Designing a small binder for a Dyella tail assembly chaperone

Target, the tail assembly chaperone from Dyella: MSTMEAFAIRQRANDGRRVALTLPDGSPTDHWLQIRSQWSDAFRQAREEAMQQVARMAQAGKAELDAALEQSLLAVRAALVSDWSFDEPCVPDNVCAFLREAPQIAELVDRAGADDQAFFGNAFASSPTG

Starting binder: SIFSPLFQEFMKRLRKLLRQIMEVYGSPKLQQMPKLAIKILKKLKEKVKKLGEEVEKKKGKLSPEELEKLRKTVKAILRMADRVIEFFEKKIQ

Here is the predicted structure of the unmutated complex.
């Protein structure tokens, strides 16, 4: 491995990692999500698209702006999910619908996508600042 | 129509601030740190306010159409910042 290759995280960020799901009471299940890192290409692209969509709504009414913000957060979170164990196709609309109905899983997706050590090991320490 | 370089510079700076606000909102890390997110957003909101003041100081170098678009954009970004701050404030409850 070249010295520069030791710093390359893009492939691992895009490949993601498997995260087990629990029921709301904490009991385990056989279900899982494949979660991309916040450094993945798909996540960065989704944030750019969400920003542009909200910008197009910037002068809309308050209710329309609030709805656009809610949808943009769901879409951004959904972009962290590349695959799952459910029978339904893992596509953005289905993932958004699931995360809308399971807000505790949306929080898990944020935690998992931000956990740089889980993707890159001890060579990459997470910062508490954004 | 073609807008002046001054207008284009202001719009570029406003878009950058909008991007920064949206990056806070969509940050998986900051979603877990609402107090820090609010602190950052208030600083960004102040930067938008200051940019609006710069626009007003240079209004004589802008066409009426350019000035109207900049004022609307500043107001819209400030309102969006308030909506995002309120979102994080509710998470603290």
């Amino acid at each position: 491995m070249s010295t520069m290759e030791a710093f390359a995280i893009r492939q691992r960020a895009n490949d993601g990692r498997r995260v087990a799901l629990t029921l709301p009471d904490g009991s385990p299940t056989d279900h899982w999500l494949q979660i991309r890192s916040q450094w993945s290409d798909a996540f960065r692209q989704a944030r750019e698209e969400a920003m542009q969509q909200v910008a197009r709504m910037a002068q809309a009414g308050k209710a329309e702006l609030d709805a656009a913000l809610e949808q943009s957060l769901l879409a951004v979170r959904a972009a962290l999910v590349s695959d799952w164990s459910f029978d339904e196709p893992c596509v953005p609309d289905n993932v958004c619908a699931f995360l809308r109905e399971a807000p505790q899983i949306a929080e898990l997706v944020d935690r998992a996508g931000a956990d740089d050590q889980a993707f890159f090991g001890n060579a990459f320490a997470s910062s508490p600042t954004g | 129509s073609i807008f002046s370089p001054l207008f284009q510079e202001f719009m570029k700076r406003l878009r950058k601030l909008l991007r920064q606000i949206m990056e806070v909102y969509g940050s998986p890390k900051l979603q877990q740190m609402p107090k820090l997110a609010i602190k950052i957003l208030k600083k960004l909101k102040e930067k938008v306010k200051k940019l609006g003041e710069e626009v007003e100081k240079k209004k004589g170098k802008l066409s009426p159409e350019e000035l109207e678009k900049l004022r609307k954009t500043v107001k819209a970004i400030l309102r969006m910042a308030d909506r995002v701050i309120e979102f994080f404030e509710k998470k603290i409850q």

All structures here are computed, and every verdict on binding comes from assessing those models rather than from measurement.

1. Q: In binder helix 4, Arg83 forms a salt bridge with target Asp66 beside Lys62, and Val84 touches target Leu69. Does asparagine in place of Arg83, with tyrosine in place of Val84, improve binding, or is it a liability? A: It is a large predicted liability, and the starting design remains the incumbent. The variant has no reliable placement on the target. Losing the salt bridge or crowding Leu69 with a ring could each be responsible.

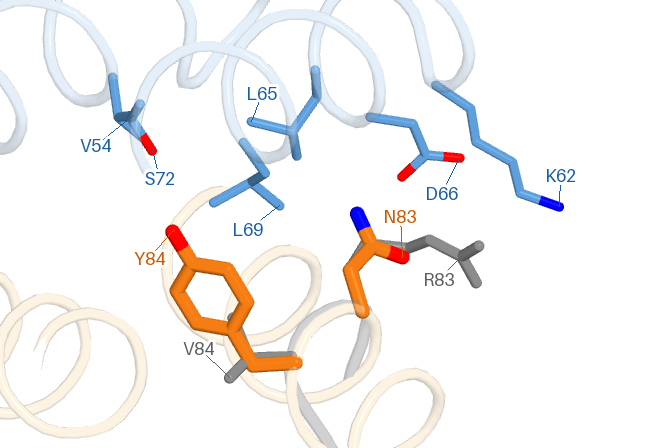
Asn83 and Tyr84 laid onto the earlier pose near target Lys62, Asp66 and Leu69, with old side chains gray, new ones orange and target residues blue. These views use one predicted model apiece and draw its polar contacts as dashes; the text counts only contacts that most of the models share.

2. Q: Also in helix 4, Ala76 rests against target Ala58, and Met80 against target Val54. With glycine in place of Ala76 and valine in place of Met80, how does binding compare with the incumbent's? A: It is predicted to be tighter, and both replacements are carried forward. Gly76 only grazes the target, but Val80 meets its Val54, Ala58 and Leu65. Binder Lys72 gains a backbone hydrogen bond to target Gln59, and Arg83 reaches target Leu65. Together, the smaller residues may let the helix sit closer.

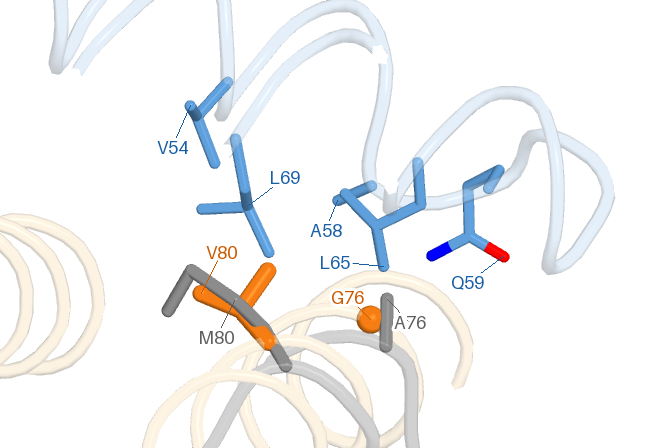
Val80 and Gly76 with target Val54, Ala58, Gln59 and Leu65.

3. Q: In binder helix 2, Pro28 lies against target Phe43 and Asp110, and Gln32 against target Arg111. If the binder carried alanine in place of Pro28 and leucine in place of Gln32, would binding get stronger? A: No, it is expected to weaken greatly. Ala28 keeps only Asp110, and Leu32 merely brushes target Glu107. The proline ring's fit against aromatic Phe43 may matter, though the lost Arg111 contact could too.

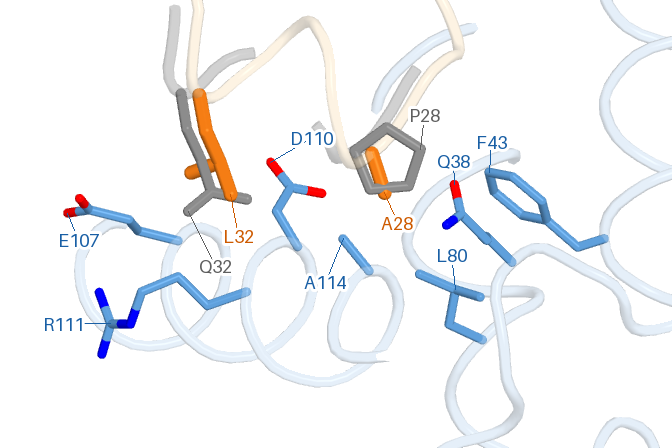
Ala28 and Leu32 with target Phe43, Glu107, Asp110 and Arg111.

4. Q: Met22, in binder helix 1, nestles among target Met51, Val54 and Leu69, while Arg83 pairs with target Asp66. With arginine in place of Met22 and aspartate in place of Arg83, does the binder hold on any differently? A: Yes, it is predicted to lose hold badly, and no dependable complex emerges. Either change could explain this: one puts a charge in a hydrophobic patch, and the other faces Asp66 with a like charge.

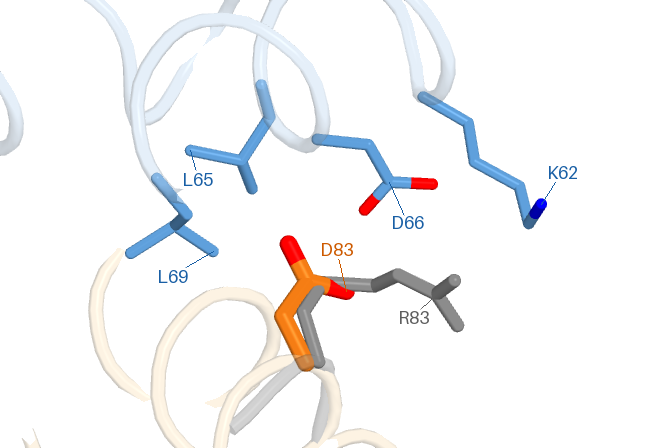
Asp83 laid onto the earlier pose, with target Lys62, Leu65, Asp66 and Leu69.

5. Q: Binder Tyr25, in helix 1, touches target Leu69 and Leu73 and hydrogen-bonds to the Leu69 backbone; Lys29, in helix 2, touches target Ala114. Does leucine in place of Tyr25, with arginine in place of Lys29, weaken or strengthen the grip? A: It weakens the modelled grip. Leu25 keeps only its nonpolar contact with Leu69, and Arg29 skims target Gln38 and Ala114. Losing tyrosine's reach and hydroxyl is a plausible cause, though not an isolated one.

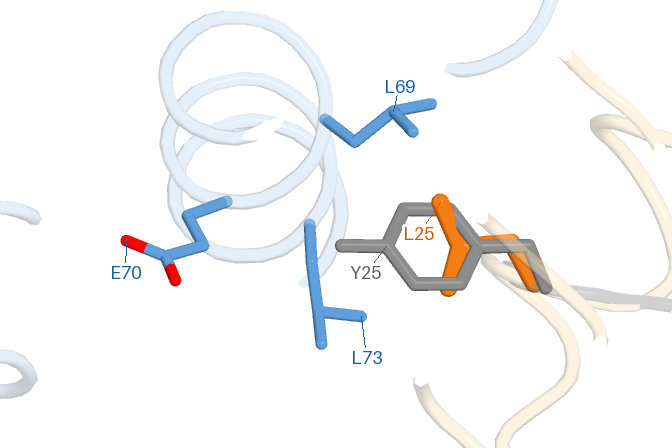
Leu25 with target Leu69, Glu70 and Leu73.

6. Q: Binder Met33, in a loop, has no lasting target contact; Arg79, in helix 4, hydrogen-bonds to the backbone of target Ala58 and Ala60 and touches Leu65. Does glutamate in place of Met33, with asparagine in place of Arg79, compromise recognition? A: No, predicted recognition is about the same, and the incumbent stays. Glu33 remains unengaged, while Asn79 keeps the Ala58 bond and the Leu65 contact. A shorter hydrogen-bond donor apparently suffices.

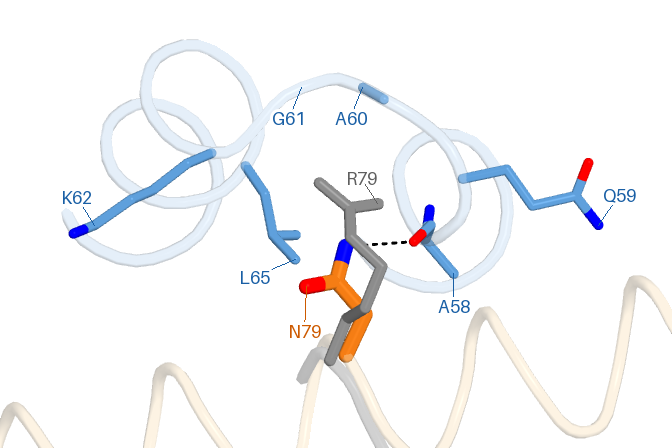
Asn79 with target Ala58, Ala60 and Leu65.

7. Q: Binder Met22 touches target Met51, Val54 and Leu69, and Pro28 touches target Phe43 and Asp110. Is leucine in place of Met22, with alanine in place of Pro28, an improvement or a liability? A: It is a serious liability in the prediction. Leu22 falls short of Leu69, and Ala28 again loses Phe43. Binder Gln31 lets go of target Leu73 and Arg77, while Glu23 trades its backbone bond to target Arg47 for a salt bridge. The echo of trial 3 casts suspicion on Ala28, without clearing Leu22.

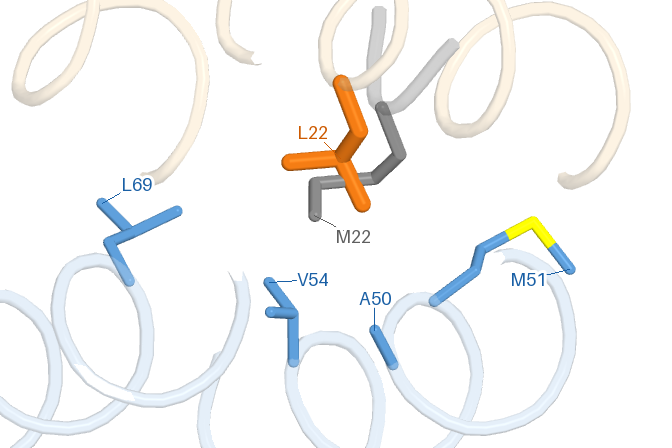
Leu22 with target Met51, Val54 and Leu69.

8. Q: In binder helix 4, Thr73 grazes target Gln59, and Gly76 grazes target Ala58 and Gln59. How does a variant with serine in place of Thr73 and tyrosine in place of Gly76 bind? A: It is predicted to bind much as the incumbent does, and is not kept. Ser73 has no stable contact. Tyr76 lies against target Val54, Met57 and Ala58, hydrogen-bonding to the backbone of the first two. However, binder Lys72 loses its bond to Gln59, and Arg79 its bond to Ala58, so gains and losses may cancel.

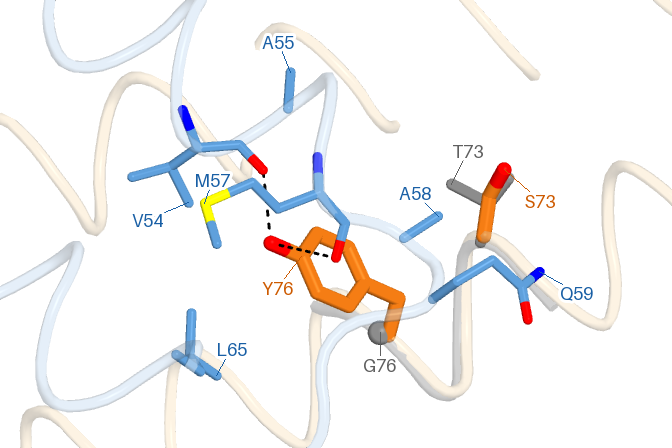
Tyr76 and Ser73 with target Val54, Met57, Ala58 and Gln59.

9. Q: Binder Lys72, in helix 4, makes a backbone hydrogen bond to target Gln59, and Arg79 bonds to the backbone of target Ala58 and Ala60. Would leucine in place of Lys72 and isoleucine in place of Arg79 strengthen binding? A: No, modelled binding falls sharply. Leu72 preserves its bond, but Ile79 forms none and hardly reaches target Leu65. Since asparagine was tolerated at 79, the likely problem is losing a side chain that can donate to the target's backbone.

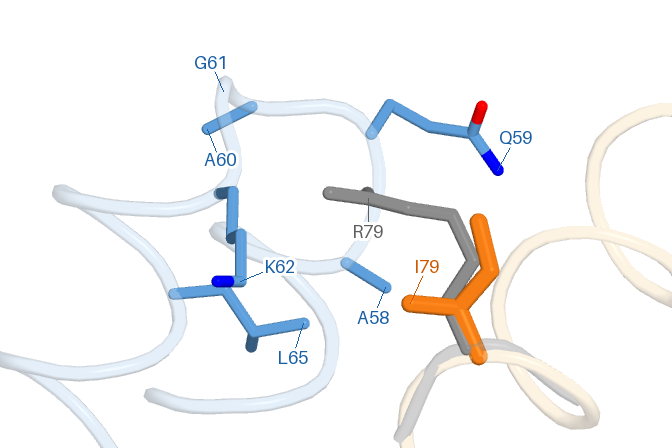
Ile79 with target Ala58, Ala60 and Leu65.

10. Q: In binder helix 2, Lys29 touches target Ala114, while Gln31 touches target Leu73 and Asp110 and hydrogen-bonds to Arg77. With tyrosine in place of Lys29 and valine in place of Gln31, does the hold change? A: Yes, it is expected to loosen. Tyr29 gains hydrogen bonds to target Gln38, Asp116 and the Ala114 backbone, but Val31 retains only Asp110. Binder Glu23 also loses its backbone bond to target Arg47, and Val84 leaves target Leu69. These losses seem to outweigh the new bonds.

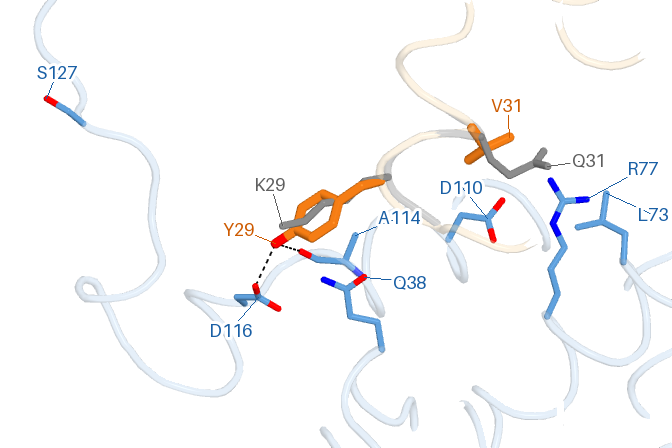
Tyr29 and Val31 with target Gln38, Leu73, Arg77, Asp110, Ala114 and Asp116.

11. Q: In binder helix 4, Lys72 has its backbone bond to target Gln59, and Phe87 leans on target Leu73. Does tyrosine in place of Lys72, with tryptophan in place of Phe87, weaken or strengthen the grip? A: Neither; the predicted grip is essentially unchanged, so the incumbent stands. Tyr72 keeps the bond and also rests against Gln59, while Trp87 still meets Leu73. Either aromatic ring seems adequate for covering that leucine.

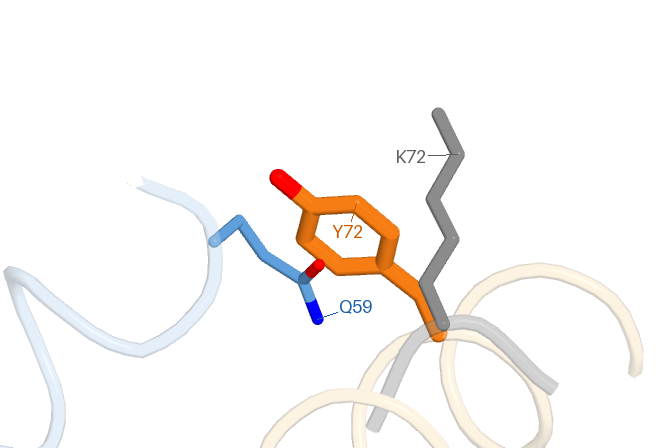
Tyr72 with target Gln59.

12. Q: Ser27, in a binder loop, brushes target Arg47, and Pro28 sits against target Phe43 and Asp110. Does alanine in place of Ser27, with aspartate in place of Pro28, compromise recognition? A: Yes, severely in the model, which finds no trustworthy binding position. Asp28 could repel Asp110, and losing serine may also unsettle the start of helix 2. Every variant lacking Pro28 has fared much worse, although each carried a second replacement.

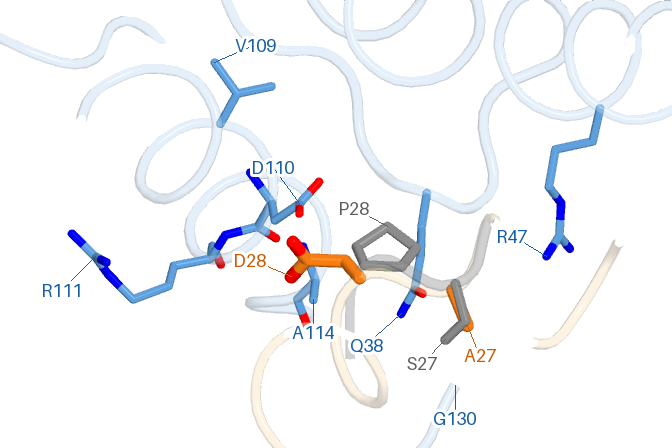
Asp28 and Ala27 laid onto the earlier pose, with target Gln38, Arg47, Asp110 and Arg111.

13. Q: Binder Leu18, in helix 1, touches target Met51 and Ala55, and Val80 touches target Val54, Ala58 and Leu65. Does valine in place of Leu18, with alanine in place of Val80, help or hurt? A: Neither; it is predicted to be neutral and is not adopted. Val18 meets Val54 and Ala55, and Ala80 meets Leu65 and Leu69. Binder Arg79 gains a salt bridge to target Asp66, while Met22, Gln31 and Lys72 each give up contact. The interface appears to rearrange around the smaller side chains.

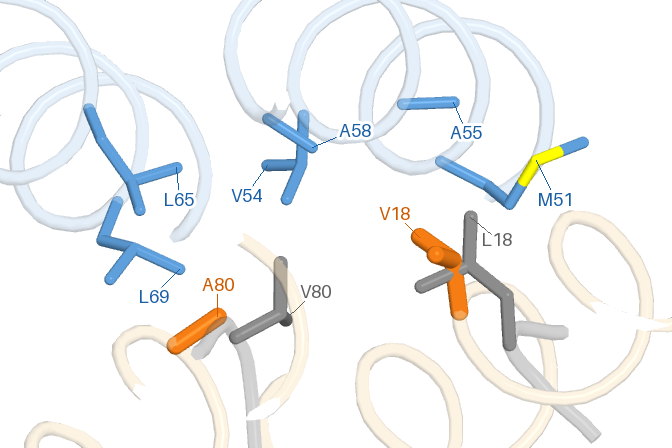
Ala80 and Val18 with target Val54, Ala55, Leu65 and Leu69.

14. Q: Binder Lys29 touches target Ala114, and Lys72 bonds to target Gln59. How does binding compare with leucine in place of Lys29 and glutamate in place of Lys72? A: It is computed to be about equal, and the incumbent is retained. Leu29 only skims Ala114, and Glu72 keeps the backbone bond. That bond survives with leucine, tyrosine and now glutamate, so the side chain at 72 probably matters little.

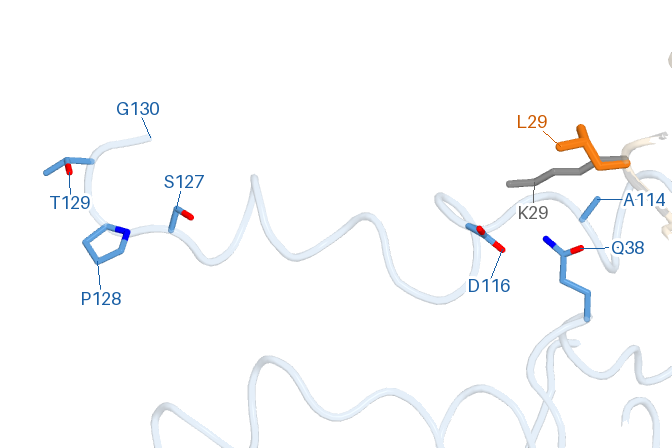
Leu29 with target Gln38, Ala114 and Asp116.

15. Q: Binder Lys29 rests on target Ala114, and Gln31 engages target Leu73, Arg77 and Asp110. Would valine in place of both Lys29 and Gln31 make binding stronger? A: No, it is predicted to weaken. Val29 scarcely reaches target Gln38 and Ala114, Val31 keeps only Asp110, and binder Val84 again leaves target Leu69. Read with trials 10 and 14, this points toward Val31, which is short and cannot hydrogen-bond to Arg77 through its side chain.

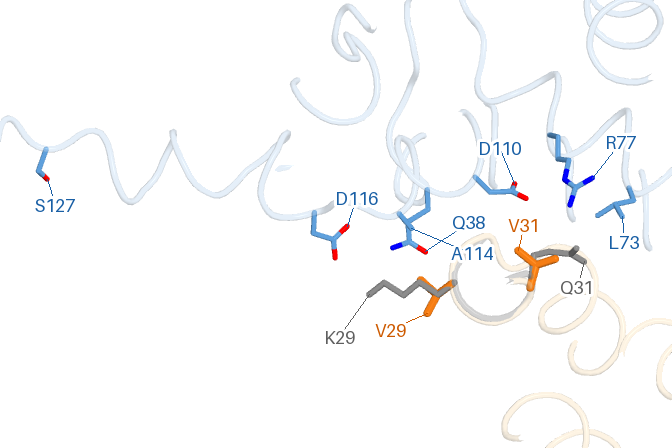
Val29 and Val31 with target Leu73, Arg77, Asp110 and Ala114.

16. Q: Binder Ile2, in a loop, has no lasting target contact; Gly26, in helix 1, lightly brushes target Phe43, Arg47, Leu73 and Val76. With asparagine in place of Ile2 and leucine in place of Gly26, does the binder hold on differently? A: Yes, it is predicted to hold better, and this becomes the incumbent. Asn2 stays unengaged, while Leu26 settles against target Arg47, Ser72, Leu73 and Val76. Binder Leu18 loses target Met51, and Glu23 its backbone bond to Arg47. Filling the space glycine left empty is the likely gain, though the replacements are not tested apart.

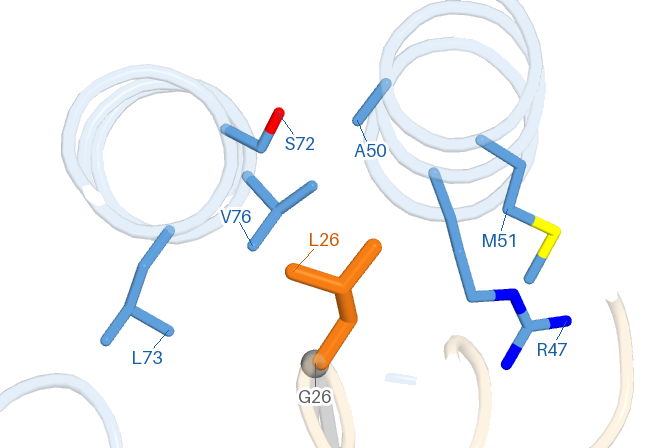
Leu26 with target Arg47, Ser72, Leu73 and Val76.

17. Q: In binder helix 1, Leu18 now touches target Ala55, and Glu23 touches target Met51. Does histidine in place of Leu18, with lysine in place of Glu23, weaken or strengthen the grip? A: It strengthens the predicted grip, and both replacements are kept. His18 hydrogen-bonds to the Met51 backbone and touches target Val54 and Ala55. Lys23 lies along Met51 and target Arg47. The added bond and nonpolar contact may outweigh the like charges of Lys23 and Arg47, but neither replacement can be credited alone.

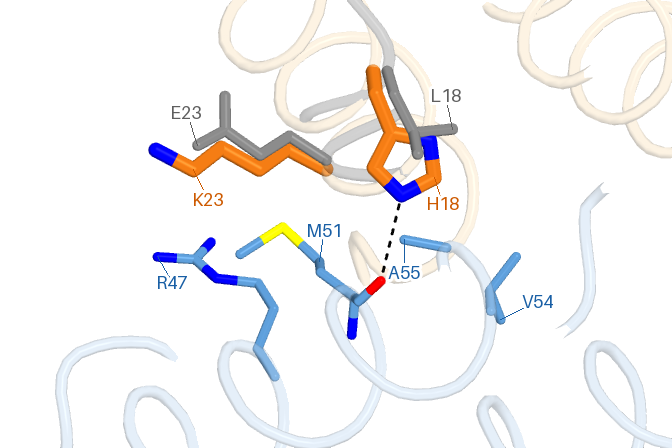
His18 and Lys23 with target Arg47, Met51, Val54 and Ala55.

The best design overall comes from trial 17 and is predicted to bind far better than the start, with a confidently modelled interface. It carries Asn2, His18, Lys23, Leu26, Gly76 and Val80.

Final binder: SNFSPLFQEFMKRLRKLHRQIMKVYLSPKLQQMPKLAIKILKKLKEKVKKLGEEVEKKKGKLSPEELEKLRKTVKGILRVADRVIEFFEKKIQ

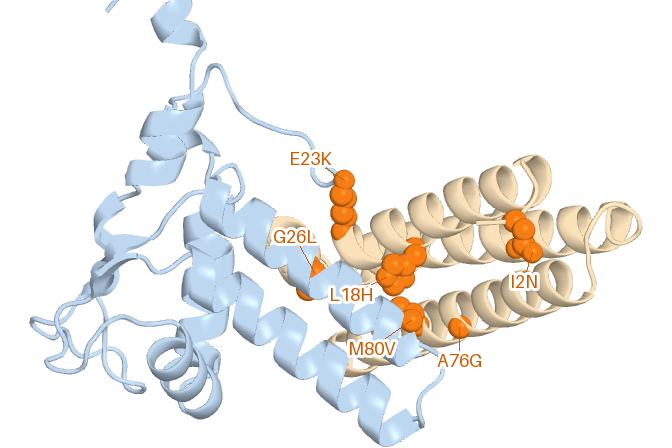
The final complex, with the target pale blue, the binder pale orange and side chains that differ from the start as orange spheres.

What does this target want? Bearing in mind that replacements came in pairs, the predictions favor nonpolar cover for its Met51, Val54, Leu65, Leu69 and Leu73. The binder supplies this with methionine at 22, tyrosine at 25, leucine at 26, a small hydrophobic residue at 80, valine at 84 and an aromatic ring at 87. They also favor binder Pro28 against target Phe43.

Among polar contacts, the predictions favor binder Gln31 for target Arg77, binder Arg83 for target Asp66, and a donor such as arginine or asparagine at 79 for the backbone of target Ala58. Histidine at 18, bonding to the target's backbone, does well alongside lysine at 23. Binder positions 29, 33, 72 and 76 appear more forgiving.

The models argue against replacing Pro28 or Arg83, putting a charge at 22, or removing side-chain hydrogen bonding at 25, 31 or 79. New contacts are favored only when they do not cost too much of the existing fit.